# Mutations in an antibody Fv directed at a BolA/YrbA family protein

The target was a BolA/YrbA family protein from an unclassified Synechococcus: MDPREIEALVRAALPGARVQVEDTVGDGHHFQAIVVAEQFQGLPLIKQHRLVNEALKAYLQDGRLHALALRTFTPAQWEQLQGLDSGSSAN

The starting Fv (each chain numbered sequentially, with heavy and light residues prefixed H: and L: and target residues unprefixed) was: VH: QVQLVQSGAEVKKPGASVKVSCKASGYTFDDDLIHWVRQAPGQGLEWMGWIITFSGSANYAQKVQGRVTMTADTSTSTAYMDLRSLRSDDTAVYYCARNEDGIGFDVWGQGTTVTVSS VL: DIVMTQTPLSLSVTPGQPASISCKSSQSVQDFDGNDQLYWYLQKPGQPPQLLIYEASNRFSGVPDRFSGSGSGTDFTLKISRVEAEDVGIYYCMQYGFQTATFGQGTKVEIK

Predicted starting complex, target first:
């Protein structure tokens, strides 16, 4: 499975989302992703993860997508993390 | 009643692995985060990471990154923490805890003592 | 990583007297809604930790009203208005910002 396919599926489910996907071992089955979406506002972390996993459900069920290490943020949370990087080391 | 019940005490040698279980009851296991926290003898609490139970997605503390795997089995309502390449400084009580969003770690397991000695 | 610093590390209190524990974070733990991601736990001897205070100032269900939390941003305080024998143990502050957690060193509270 290509990282761009994962990005497309997630953006279709979460219009306007910022999606970054990497094939972590180069095998086309193990990926990591960062998803930044307004739709996460007011949702607990678990429900944010459910939104992304539902968009990929078919691929998870048939084994094309083996594992996804997922991090989810609102745009505001994402900007706060970027601001912390500007003046400090690995925080 | 909401409970987390952990597996029993373990004694291990350096270089071995340990797998601690954490069984949930009294609620639906697939809508929470499970955190793992350890405490060395006479020391404070050290966060090890979390797992999202429905997906298996986990986030690990840097200190244990590469040696720990957290898993969950929703069909048995059980979370697992597998710590490999054990060292004597891994001797601790290992807790699982449920994270209720906006509330924190509201339910804790009883703890599992893991002793690593040669 | 956000560092959490508790003071004092040990506290001896006469029964019925107040106690105060400080917790300072190396960075703000406030989220965008203005909620401080700061939590207080009590670990009684031989027991797992138990939640006392969430989001800096809210008492968890069943926690006596003699416990109160205050502060914002980086400076937080737990107060016990009248210490009782059952309050003995180690108190921990915890931040849970940015999907990782860090505990303070703990404050041991004893009755003298």

All structures were predicted and all effects judged from computed interface scores, with nothing measured by experiment.

## 1. H:D101L

The H:D101L mutant, altered in CDR-H3, was far inferior by the score to the starting design, which remained the incumbent. The aspartate had rested against P44 in a target loop, whereas the leucine mutant could not be placed reliably on the target. Despite its nonpolar neighbour, this position may have required a small or polar side chain.

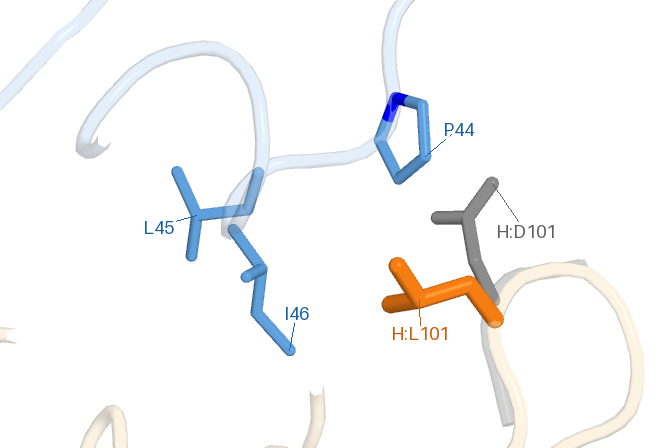
H:D101L laid onto the incumbent's pose near P44, L45 and I46, with the old side chain gray, the new one orange and target residues blue. These views use one predicted model apiece and draw its polar contacts as dashes; some don't hold up in repeat predictions, and the text doesn't count them.

## 2. H:S57G

In CDR-H2, H:S57G proved inferior by the score. The serine had formed a hydrogen bond to the backbone of strand residue L70, and with glycine the binding geometry became uncertain. Loss of the hydroxyl was a likely cause, perhaps compounded by greater loop flexibility.

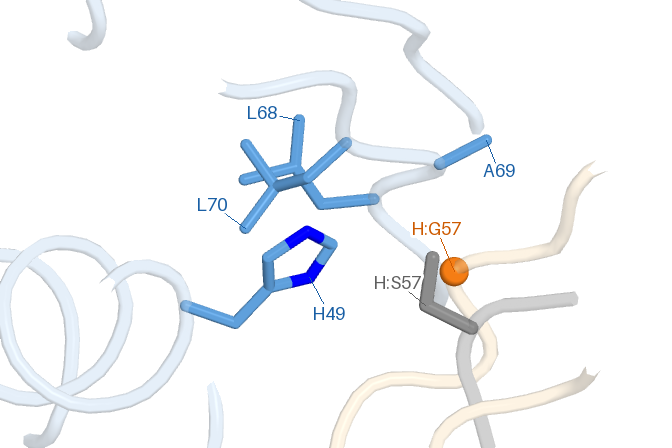
H:S57G with target residues H49, L68, A69 and L70.

## 3. H:D32R

The CDR-H1 mutation H:D32R was superior by the score and was carried forward. Both residues only grazed I46, although H:I52 gained packing against that helical residue in the mutant. The benefit was therefore probably indirect, arising from altered charge or a small adjustment of the loops.

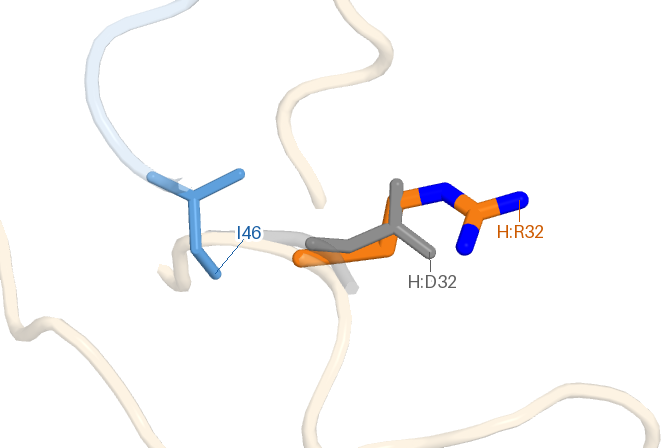
H:D32R beside target residue I46.

## 4. H:D30M

With H:D30M, also in CDR-H1, the score was essentially unchanged, and the incumbent stayed. Aspartate and methionine each hydrogen-bonded to R50 through their own backbone, which plausibly explained why the acidic side chain was dispensable.

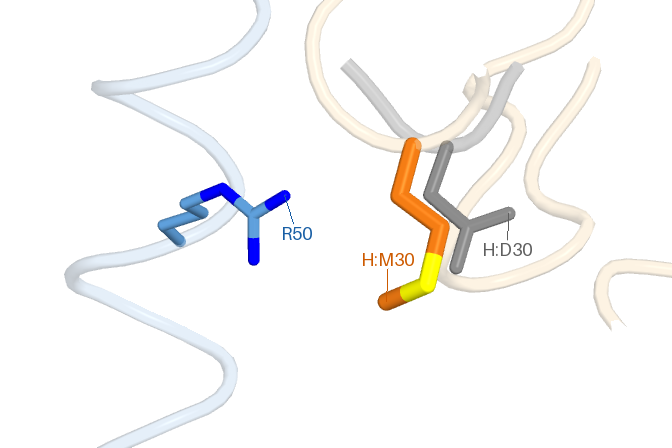
H:D30M beside target residue R50.

## 5. L:D33R and L:F98S

Combining L:D33R in CDR-L1 with L:F98S in CDR-L3 gave a mutant far inferior by the score. The aspartate had made only marginal contact with Q41, while the phenylalanine had lain against helical residues Q80 and L84. No dependable complex was predicted for the mutant. Serine may have offered the helix too little nonpolar surface, but its effect could not be separated from the charge reversal.

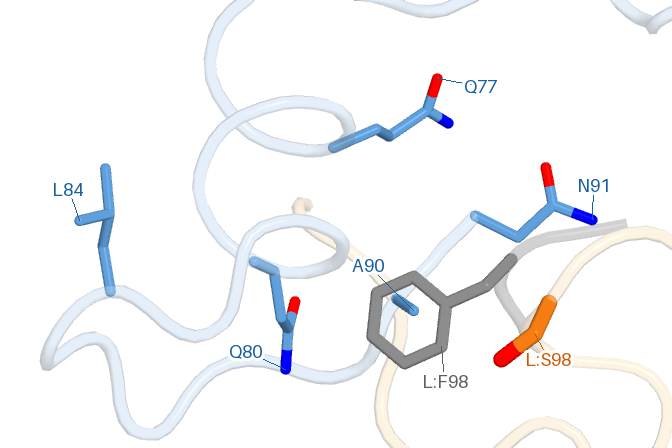
L:F98S with target residues including Q77, Q80 and L84.

## 6. H:N59D

The CDR-H2 mutant H:N59D scored about level with the incumbent and was not retained. Asparagine and aspartate both packed against strand residue R71. No salt bridge appeared, so placing an acid beside this arginine brought no evident advantage.

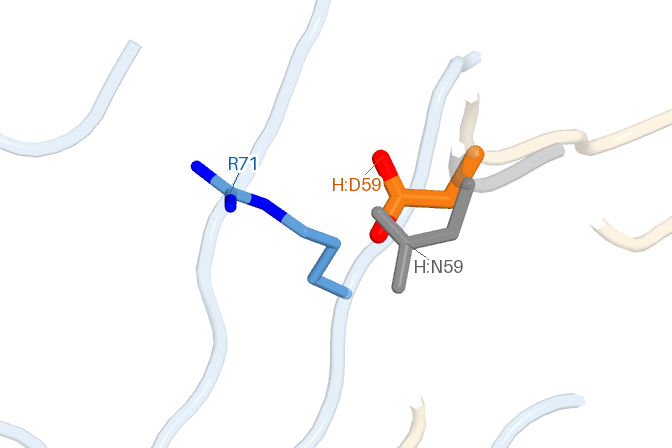
H:N59D beside target residue R71.

## 7. L:Q99I

The mutation L:Q99I in CDR-L3 was markedly inferior by the score. Glutamine had packed against L45 and F73 while hydrogen-bonding to the backbone of T72; the isoleucine mutant had no well-defined binding mode. A branched hydrocarbon lacks both the reach and the amide of glutamine, and probably could not satisfy this stretch of strand.

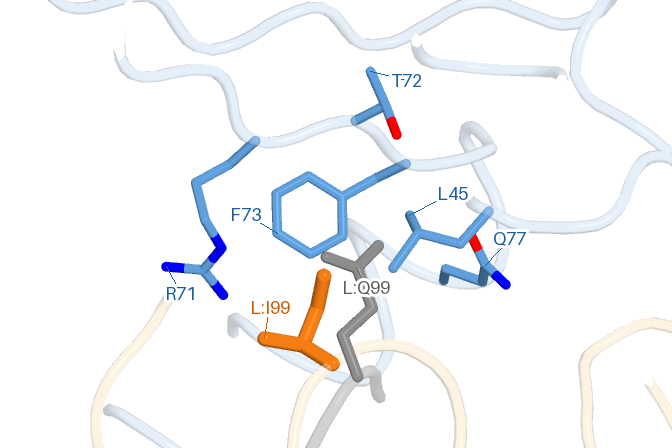
L:Q99I laid onto the incumbent's pose near L45, R71, T72, F73 and Q77.

## 8. H:F54W

In CDR-H2, H:F54W was inferior by a wide margin in the score. Phenylalanine had covered I46, H49, R50 and N53 along one face of a helix. With tryptophan, the prediction no longer settled on a trustworthy arrangement, suggesting that the larger ring system did not fit this surface.

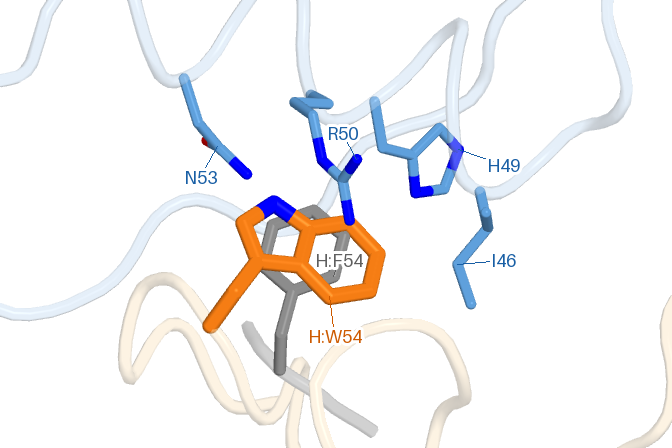
H:F54W with target residues I46, H49, R50 and N53.

## 9. H:D30Y and H:R32K

The CDR-H1 double mutant carrying H:D30Y and H:R32K was inferior by the score. Tyrosine preserved the backbone hydrogen bond to R50, and lysine brushed I46 as arginine had. The contacts did not explain the decline, and neither mutation could be singled out.

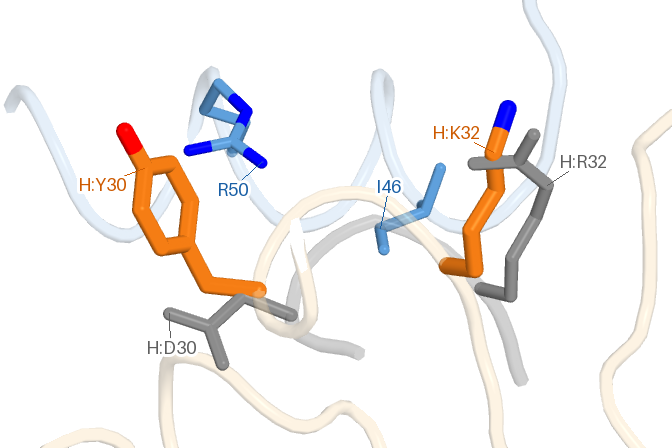
H:D30Y and H:R32K with target residues I46 and R50.

## 10. L:G97L

Introducing L:G97L into CDR-L3 produced a mutant superior by the score, which became the incumbent. Glycine had made no consistent contact, whereas leucine just reached Q80; meanwhile L:Q99 lost its packing against F73. These changes hardly accounted for the gain, although replacing glycine may have steadied the loop.

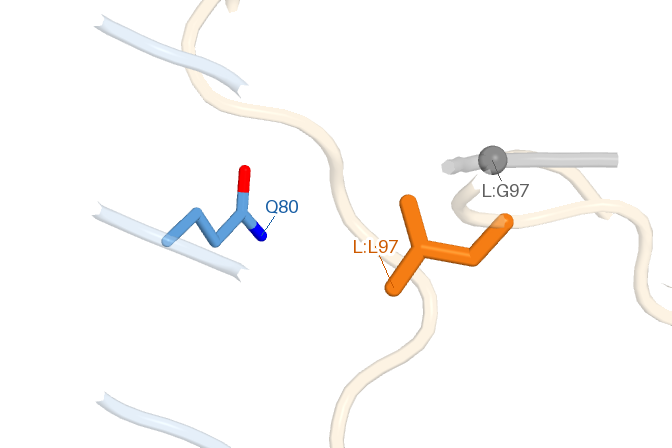
L:G97L beside target residue Q80.

## 11. H:R32H

The H:R32H mutant was comparable to the incumbent by the score, and arginine was kept. Histidine made the same glancing contact with I46. Since histidine is mostly neutral, the earlier gain at this CDR-H1 position may have owed more to removing aspartate than to adding a positive charge.

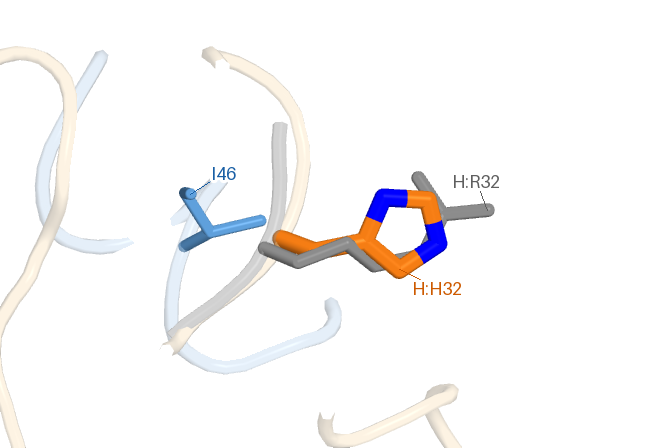
H:R32H beside target residue I46.

## 12. H:I52Q

The CDR-H2 mutation H:I52Q left the design far inferior by the score. Isoleucine had sat against I46 and H49, and the glutamine mutant could not be positioned with confidence. An amide is costly to bury without hydrogen-bonding partners, and it probably suited this largely nonpolar patch poorly.

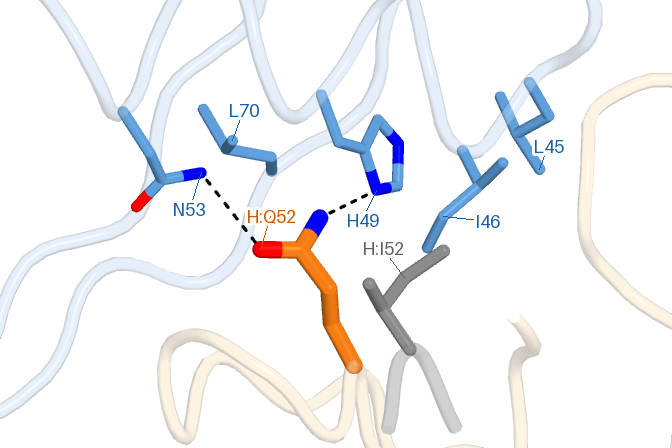
H:I52Q with target residues L45, I46, H49, N53 and L70.

## 13. H:S57V

The H:S57V mutant was inferior by the score. Valine packed against H49 but gave up the hydrogen bond to the L70 backbone. In addition, H:W50 lost its packing with H49 and R71, as did H:N59 with R71. Taken with the glycine mutant, this suggested that the serine hydroxyl helped to hold CDR-H2 against the strand.

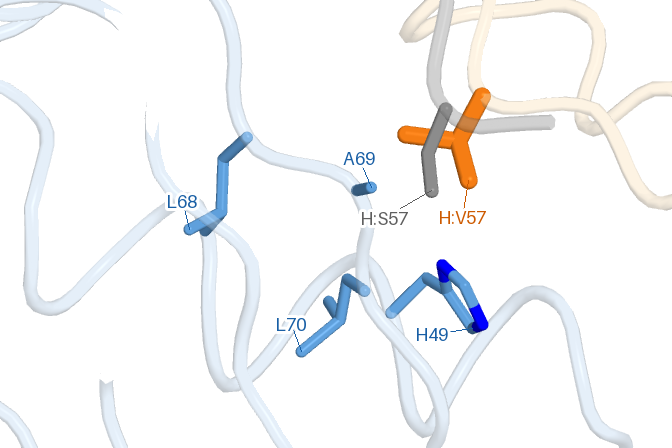
H:S57V with target residues H49, L68, A69 and L70.

## 14. L:F32T and L:F98L

Together, L:F32T in CDR-L1 and L:F98L in CDR-L3 were superior by the score, and both were carried forward. L:F32 had packed against A76 and hydrogen-bonded through its backbone to Q80; threonine lost that bond but lay against A76, Q77 and Q80. L:L98 kept its backbone hydrogen bond to R71 and its packing with Q80 and L81, exchanging L84 for Q77. L:L97 also settled against Q80. The smaller side chains may have let both loops fit the helix more closely, though their separate contributions were unresolved.

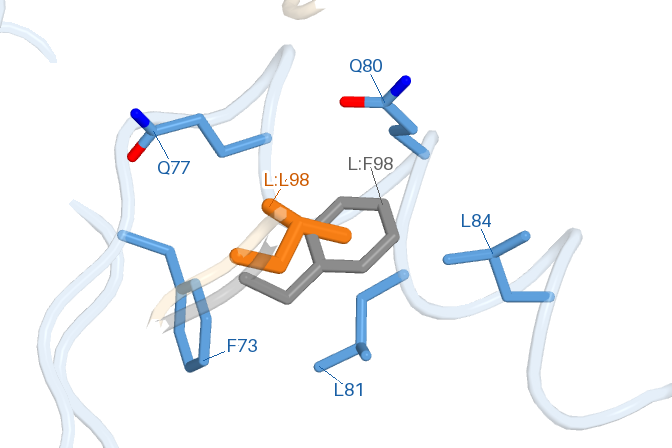
L:F98L with target residues F73, Q77, Q80, L81 and L84.

## 15. H:S55L and L:T32L

Pairing H:S55L in CDR-H2 with L:T32L in CDR-L1 gave a mutant greatly inferior by the score. L:L32 retained the partners of threonine. H:S55 had scarcely reached N53, whereas leucine packed against H49, R50 and N53. New hydrogen bonds joined H:S57 to H49 and the backbones of H:A58 and L70, and H:Y60 met A69.

However, R50 lost both its salt bridge with H:D31 and its hydrogen bond to the H:D30 backbone, and H:W50 no longer packed against R71. These losses apparently outweighed the added contacts, but neither mutation was tested alone.

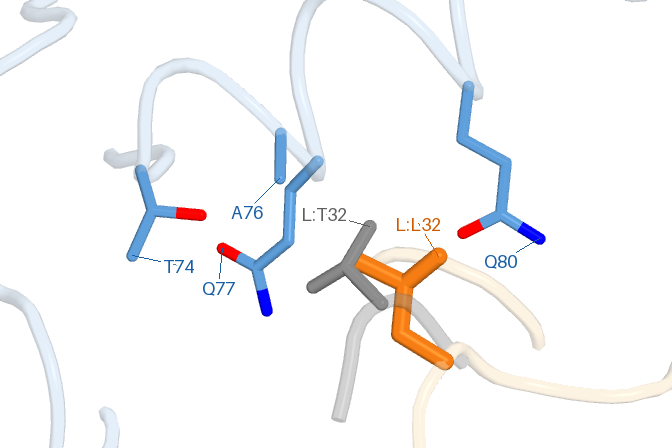
L:T32L with target residues T74, A76, Q77 and Q80.

## 16. H:I52V

With H:I52V the score remained about the same, and the incumbent was kept. Valine maintained packing against I46 and H49 but no longer reached L45. Set beside the glutamine mutant, this implied that a branched nonpolar side chain mattered more here than its exact length.

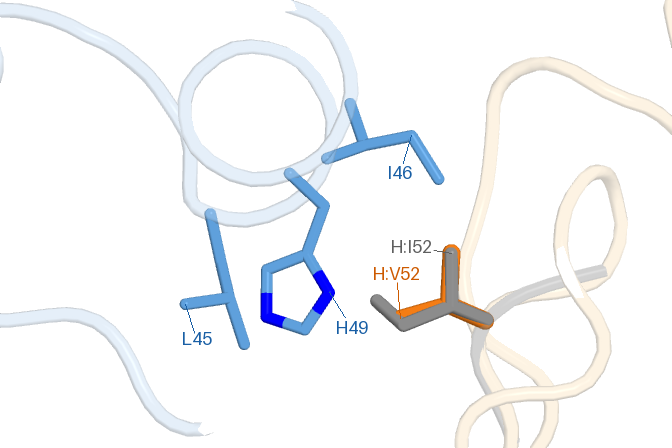
H:I52V with target residues L45, I46 and H49.

## The resulting design and the preferences of the target

Mutant 14 was the best overall, carrying H:D32R, L:F32T, L:G97L and L:F98L. It was far superior to the start by the score, and its interface was predicted with confidence.

Its sequence was: VH: QVQLVQSGAEVKKPGASVKVSCKASGYTFDDRLIHWVRQAPGQGLEWMGWIITFSGSANYAQKVQGRVTMTADTSTSTAYMDLRSLRSDDTAVYYCARNEDGIGFDVWGQGTTVTVSS VL: DIVMTQTPLSLSVTPGQPASISCKSSQSVQDTDGNDQLYWYLQKPGQPPQLLIYEASNRFSGVPDRFSGSGSGTDFTLKISRVEAEDVGIYYCMQYLLQTATFGQGTKVEIK

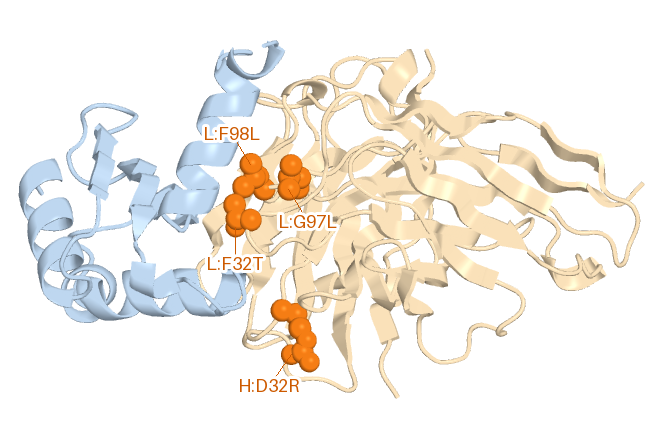
The final complex, with the target pale blue, the binder pale orange and side chains that differ from the start as orange spheres.

On the helix spanning L45 to N53, the predictions favored nonpolar side chains of suitable size: phenylalanine at H:54 and isoleucine or valine at H:52. Around them they favored polar anchors, namely serine at H:57 for the L70 backbone, glutamine at L:99 for R71 and the T72 backbone, and probably the H:D31 salt bridge to R50. Aspartate was preferred to leucine at H:101, beside P44.

Along the helix spanning A76 to L84, the favored combination was threonine at L:32 with leucines at L:97 and L:98. At the periphery, arginine or histidine served at H:32 in place of aspartate, while H:30 tolerated methionine and H:59 aspartate.

For predicted binding, the changes to avoid were enlarging the ring at H:54, placing a polar amide at H:52, removing the side chains that hydrogen-bonded to the target's strand backbone, and probably adding packing at the expense of the polar contacts with R50.